# A nanobody against antibiotic biosynthesis monooxygenase

The target is an antibiotic biosynthesis monooxygenase from Pseudonocardiales.

Target sequence: MAIVVRAELRIAPGTREEFLKAATALTDAAAKEAGTLRYDWYTSDDPTEFVVIEEYADPDAALAHNQNCAVLLRRIGKVAEITSADLHGYLGPTLEAWVAERSFAHAYSPLG

Starting nanobody, numbered sequentially along the chain: EVQLVESGGGLVQAGGSLRLSCVASGIDIGDTAMAWYRQPPGNERDWVATIFGDKTEYADSVKGRFTVSRDNAKNTLYLQMNSLEPEDTATYYCWDFLFNIWGQGTLVTVSS

Co-folded model of the target and the binder:
Amino acid sequence: MAIVVRAELRIAPGTREEFLKAATALTDAAAKEAGTLRYDWYTSDDPTEFVVIEEYADPDAALAHNQNCAVLLRRIGKVAEITSADLHGYLGPTLEAWVAERSFAHAYSPLG
Amino acid sequence: EVQLVESGGGLVQAGGSLRLSCVASGIDIGDTAMAWYRQPPGNERDWVATIFGDKTEYADSVKGRFTVSRDNAKNTLYLQMNSLEPEDTATYYCWDFLFNIWGQGTLVTVSS
């Protein structure tokens, strides 16, 4: 069952270039991951606000991305804060625990 | 509890220099982006400079004149301000990305 994630991020002022380097590296790494189907970044009129839309073949694929990109994710976390994360699908116990531990994260089950 | 305390403001003639300090407690400034902002009289707060990891970024209006740095052993953020202009007159604020905490500010007045 596919997992779809929409996350909103806010970055520290003046760090846009560093953030975009890390976001590009994440996109390049995601493109090589067999289970990562989508990894798209979006911006807004506020230069510190970003959205990423991710799609994974199943919960294991989402976890594999986090493991494969752990160093890049730690680097981006120094200049970026996730302000909202909506996860859609049958997440499984590990992703459900991840959501439960984070006030900005919410889980949505498939309709019917 | 996180606290940021700015100091070093004062009256200085145009062309002069000042060094601002921001002493942090409750947070390790080496683990987050730190920034300086300033609020000119009657105006909104403007971004001045950010330090993150080994990198720094500056607003165009202060490039080449201001230098942000930090001393992790003293948990202190600095702003060295050279070639000061009357337009630099403002209350200067220290800010941390991780907790989004502001200091109380220190007033810098640049006389012509």

All structures and outcomes here are computed predictions, so real binding may differ.

## CDR3 and CDR2 at the target's strands and helices

Round 1 makes F97G in the binder's CDR3, where the phenylalanine lies against target R10, I11, A12, V79, A80 and E81. Predicted affinity decreases, and the starting design remains the current lead. The variant cannot be placed reliably on the target, probably because glycine has no side chain to cover this patch.

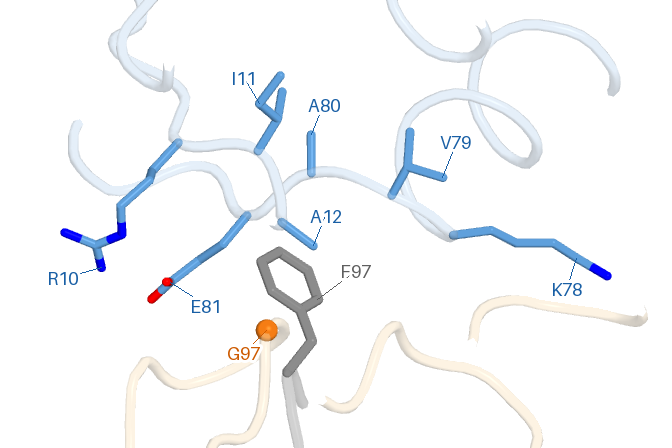
F97G near target R10 to A12 and K78 to E81, with the old side chain gray, the new one orange and target residues blue. In every panel, a dashed line is a polar contact in that particular model; only those that persist from model to model count as bonds in the text.

Round 2 combines F97Y with E57Y in CDR2, where the glutamate touches target G14 and sits near the like charge of target E17. The pair ranks lower and is dropped. No dependable complex emerges, and the effect of the added hydroxyl at 97 cannot be separated from that of the new ring at 57.

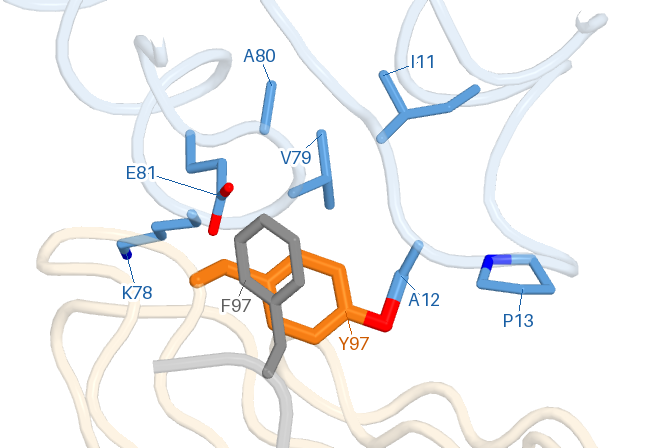
F97Y beside target I11 to P13 and K78 to E81.

Round 3 tries K55S in CDR2, replacing a lysine that forms a salt bridge with target E18. The result is a predicted loss, so lysine stays. The binder's placement becomes uncertain, plausibly because short, neutral serine cannot replace the charge pair.

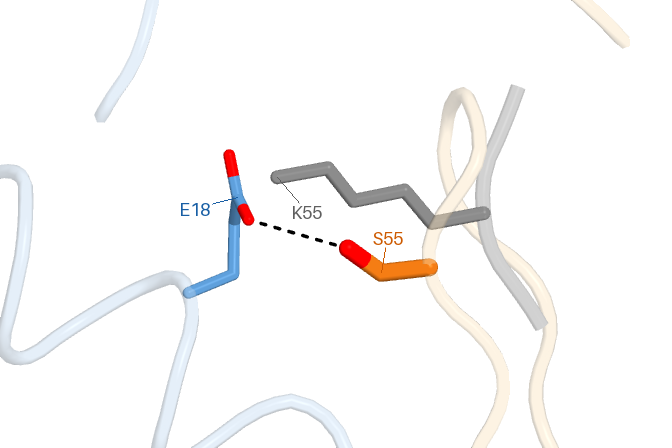
K55S beside target E18.

Round 4 makes F97L, again replacing the ring that spans target R10 to A12 and V79 to E81. Predicted affinity rises sharply, and this variant becomes the current lead. Leucine keeps contact with target A12, V79, A80 and E81, while binder A35 now reaches target P13. A smaller side chain that is still hydrophobic may let the surrounding surfaces settle closer together.

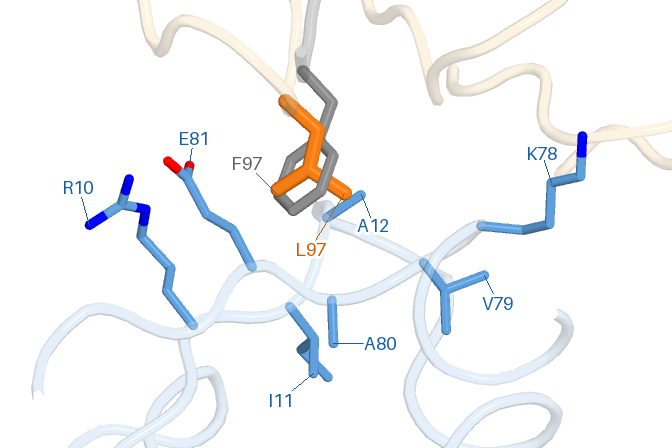
F97L among target R10 to A12 and K78 to E81.

## CDR1 and CDR2 around target K78 and V79

Round 5 pairs T32Q in CDR1 with F52W in CDR2. The threonine has no lasting contact, while the phenylalanine rests on target T15, E18 and V79. Predicted affinity increases, and both substitutions join the current lead. W52 covers the same residues, and Q32 hydrogen bonds to the backbone of target G77. Binder D31 now touches target K78, binder A33 forms a backbone-to-backbone hydrogen bond with that lysine, and the backbone of binder L97 bonds to target R10. Glutamine's reach and tryptophan's broader ring may both help, but neither is tested alone.

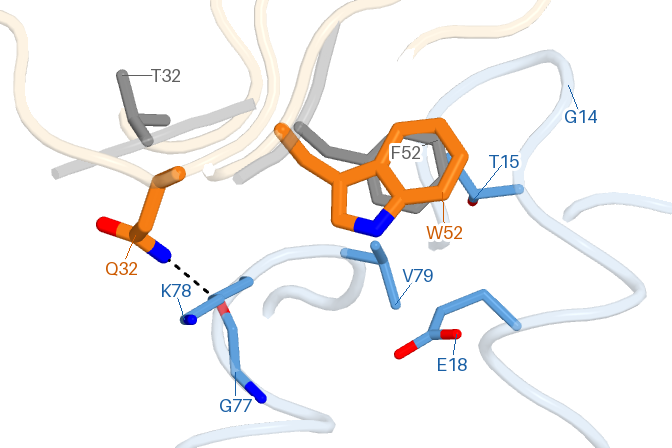
T32Q and F52W with target T15, E18 and G77 to V79.

Round 6 introduces A33W at the CDR1 alanine whose backbone pairs with that of target K78. This is predicted to be highly damaging, and alanine is retained. The variant finds no convincing binding position. Backbone pairing requires a close approach, which a bulky indole ring probably obstructs.

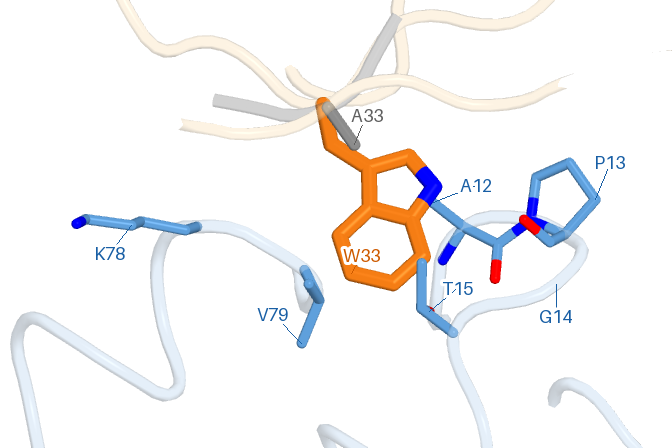
A33W laid onto the earlier design's pose, near target A12 to T15, K78 and V79.

## CDR3 position 97 and the neighbouring loops

Round 7 tests L97V. The leucine contacts target A12, V79, A80 and E81, and its backbone bonds to target R10. Predicted affinity falls, leaving the current lead unchanged. Valine reaches only target A12 and A80, and binder Q32 loses its bond to target G77. Valine is hydrophobic but seems too short to fill the site.

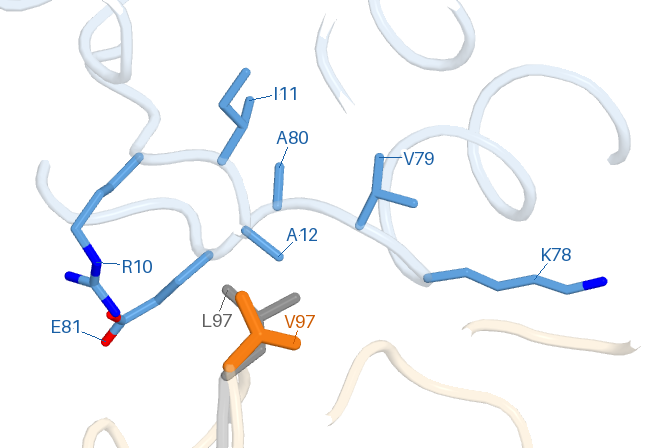
L97V among target R10 to A12 and K78 to E81.

Round 8 replaces the same leucine through L97H. The variant ranks lower and is set aside. Histidine hydrogen bonds to the backbones of target G77 and A80 and lies against V79 to E81, but the contacts with target A12 and R10 disappear, as does the bond from binder Q32 to target G77. New hydrogen bonds apparently do not repay what is displaced.

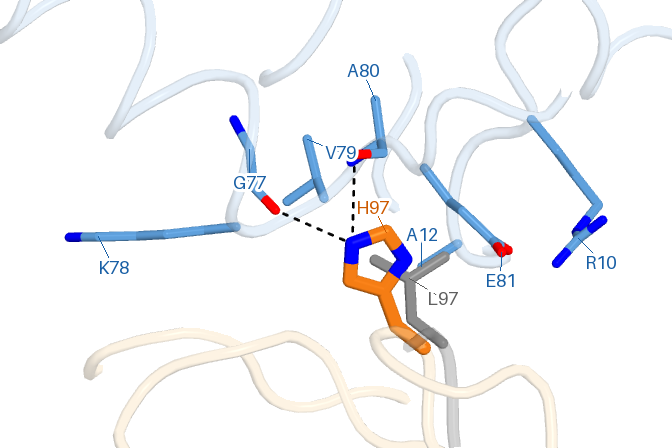
L97H with target R10, A12 and G77 to E81.

Round 9 makes L97T at that same site. A large predicted loss follows, so leucine stays. Threonine only grazes target A12, V79 and E81, and binder Q32 again releases target G77. It resembles valine in shape but carries a hydroxyl, so polarity probably compounds the problem of short reach.

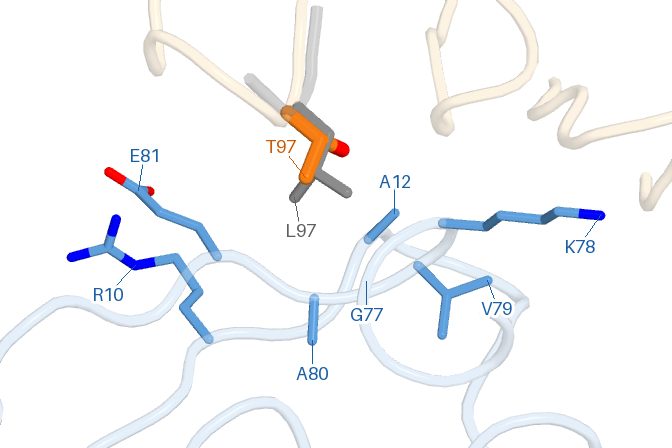
L97T with target R10, A12 and G77 to E81.

Round 10 returns to CDR1 with A33R, at the backbone pairing with target K78. Predicted affinity falls steeply, and the substitution is discarded. No reliable arrangement is found. Since arginine and tryptophan differ chemically yet fare alike, size is the likely shared problem, though a positive charge near target K78 could add to it.

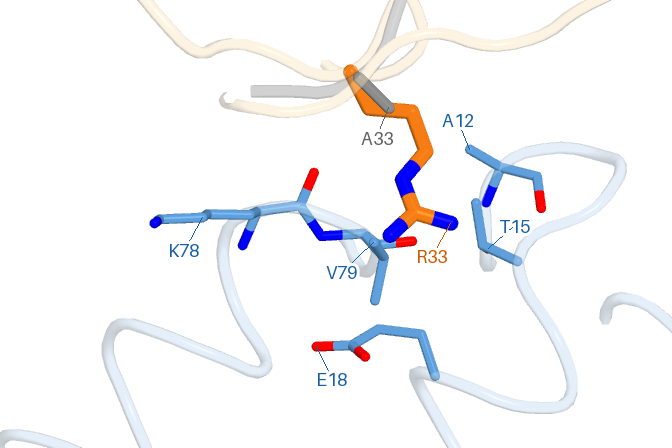
A33R laid onto the earlier design's pose, near target A12, T15, E18, K78 and V79.

Round 11 combines K55H and L97G, changing the lysine paired with target E18 and the leucine resting on target A12 and V79 to E81. The pair ranks far lower and is not kept. H55 has no persistent partner, and G97 merely brushes target E81. The missing salt bridge and the missing hydrophobic contact probably both matter, in unknown proportions.

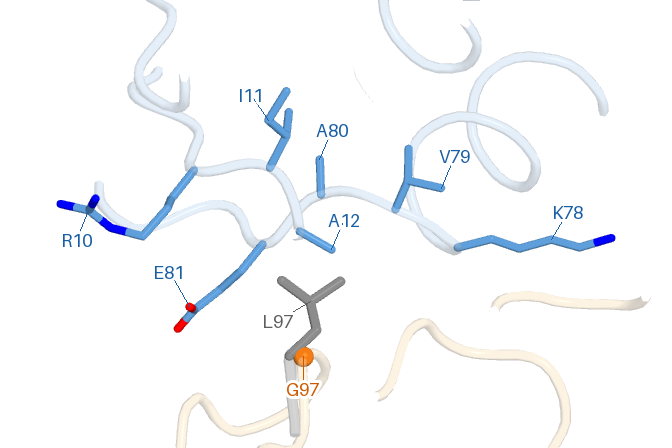
L97G among target R10 to A12 and K78 to E81.

## Contacts with target P13, K78 and E81

Round 12 makes A35G in CDR1, where the alanine's methyl group touches target P13. Predicted affinity decreases, so alanine remains. Glycine loses that contact, and the backbone bond from binder L97 to target R10 also goes. Even a methyl group may help seat the proline, although glycine's flexibility could contribute too.

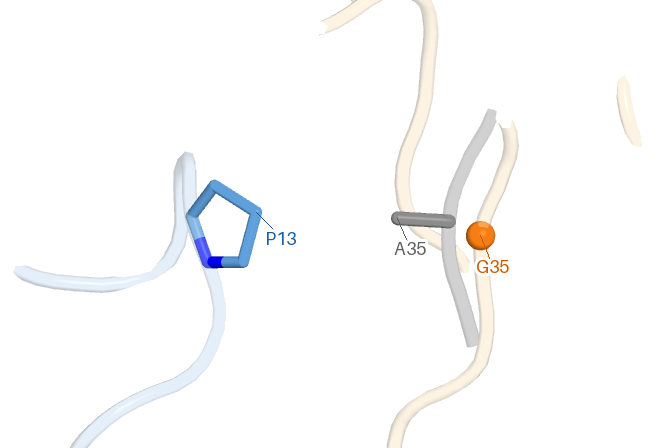
A35G beside target P13.

Round 13 tries D31E in CDR1, where the aspartate lies against target K78 and forms a salt bridge with it. The substitution is predicted to be tolerated, with essentially no change, and the current lead keeps D31. Glutamate makes the same contacts, suggesting that either acid has enough reach.

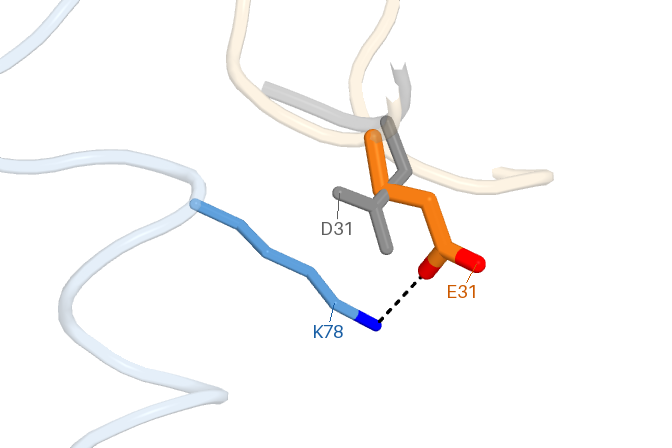
D31E beside target K78.

Round 14 introduces L98H in CDR3, where the leucine only skims target E81. This brings a predicted gain and becomes the current lead. Histidine rests against target E81 and hydrogen bonds to it, and binder Q32 gains a bond to the same glutamate. A hydrogen bond donor probably suits this carboxylate better than a hydrocarbon does.

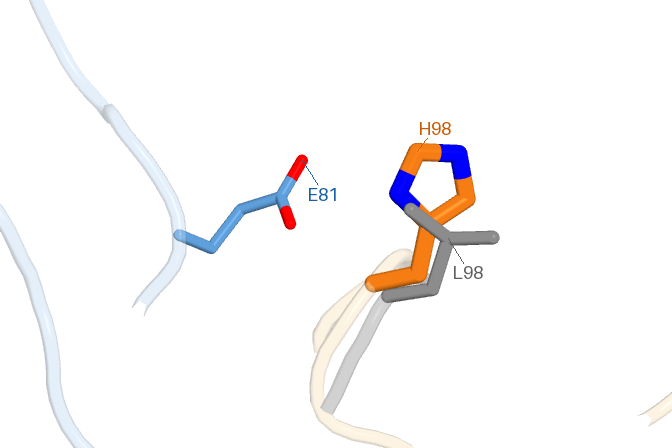
L98H beside target E81.

## CDR3 and CDR2 from target R10 to E18

Round 15 combines L97F and N100D in CDR3. The leucine contacts target V79 to E81 and bonds through its backbone to target R10, which the asparagine also touches. Predicted affinity falls, and neither substitution is kept. F97 spreads over target R10 to A12 as well, and binder E57 meets target G14, but D100 makes no stable contact despite a charge complementary to arginine. Binder Q32 loses its bonds to target G77 and E81, and binder A35 leaves target P13. As round 4 suggests, the ring may hold neighbouring surfaces apart, though N100D could share responsibility.

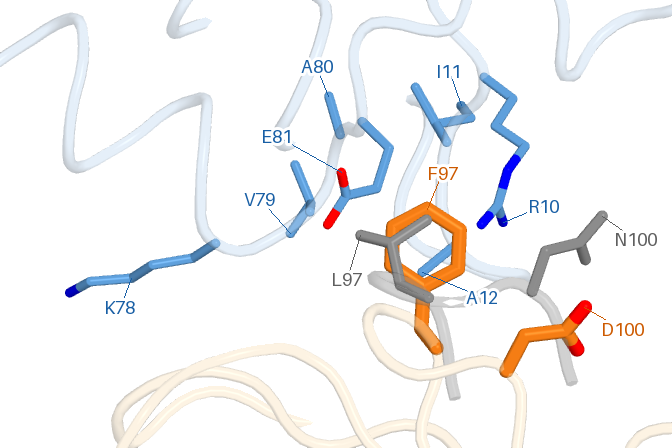
L97F and N100D with target R10 to A12 and K78 to E81.

Round 16 pairs K55L with N100K, altering the salt bridge to target E18 and the contact with target R10. The predicted loss is large, and the current lead stands. The complex can no longer be modelled with confidence. Leucine cannot pair with the glutamate, and the new lysine may repel the arginine, but these effects are not separated.

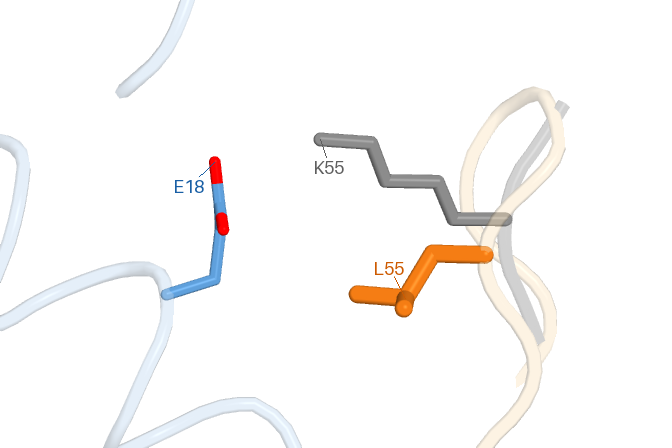
K55L beside target E18.

Round 17 makes W95E in CDR3, where the tryptophan covers target A12 and P13. The variant ranks much lower, so tryptophan stays. E95 forms a salt bridge with target R10, but the ring's contacts vanish, along with binder Q32's hydrogen bonds and binder A35's contact with target P13. A charge pair seems a poor exchange for this nonpolar support.

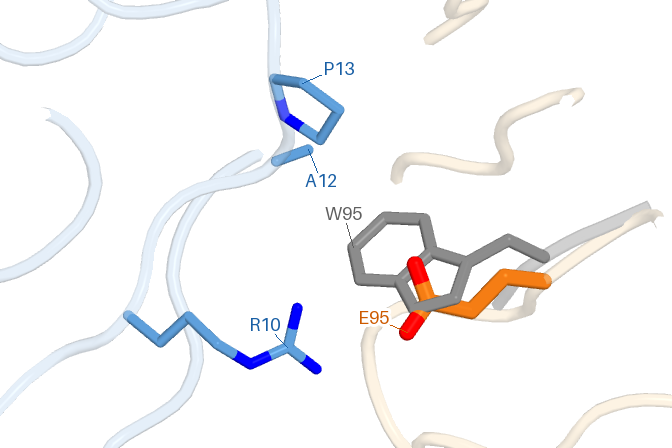
W95E with target R10, A12 and P13.

Round 18 tests E57F in CDR2, where the glutamate makes only glancing contact with target G14. Predicted affinity decreases, and the substitution is left out. F57 lies against target G14, T15 and E18, and binder A33, T50 and W52 gain contacts with target V79, T15 and F19, respectively. However, W52 leaves target T15, and binder Q32 loses its bonds to target G77 and E81. The added ring may shift the binder at the expense of those interactions.

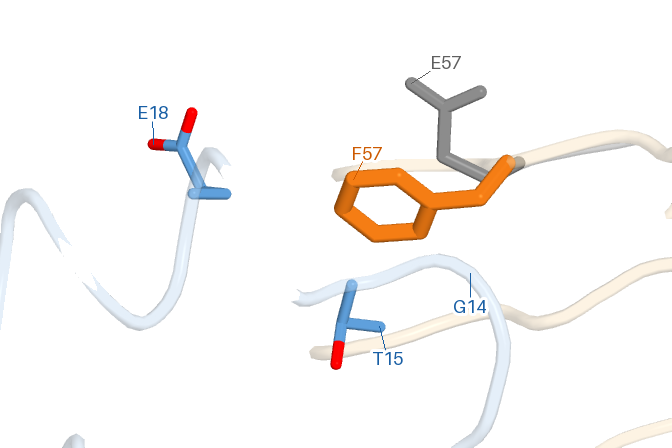
E57F with target G14, T15 and E18.

## The interface as a whole

The best design comes from round 14. It carries T32Q, F52W, F97L and L98H, has a confidently modelled interface, and ranks far above the start in predicted affinity.

Final sequence: EVQLVESGGGLVQAGGSLRLSCVASGIDIGDQAMAWYRQPPGNERDWVATIWGDKTEYADSVKGRFTVSRDNAKNTLYLQMNSLEPEDTATYYCWDLHFNIWGQGTLVTVSS

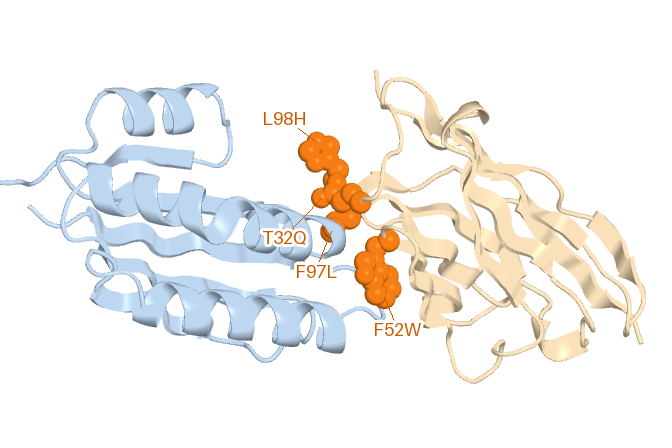
The whole final complex, with the target pale blue, the binder pale orange and side chains that differ from the start as orange spheres.

The predictions favor a closely fitted hydrophobic centre. Against target V79 to E81, binder position 97 does best with leucine among the residues tried. Target P13 is enclosed by binder A35, W95 and the framework residues Y37 and W47, with binder T50 bonding to its backbone; of these, the methyl at 35 and the ring at 95 are supported by single substitutions. Binder position 33 is best kept small beside target K78.

Around that centre, the predictions favor matched polar partners: lysine at 55 for target E18, histidine at 98 for target E81, and either acid at 31 for target K78. Glutamine at 32, bonding to target G77 and E81, and tryptophan at 52, over target T15, E18, K78 and V79, are favored as a pair. The changes to avoid are bulk at 33, short, polar or aromatic residues at 97, loss of the lysine at 55, and new contacts that cost established ones, as with glutamate at 95 or phenylalanine at 57.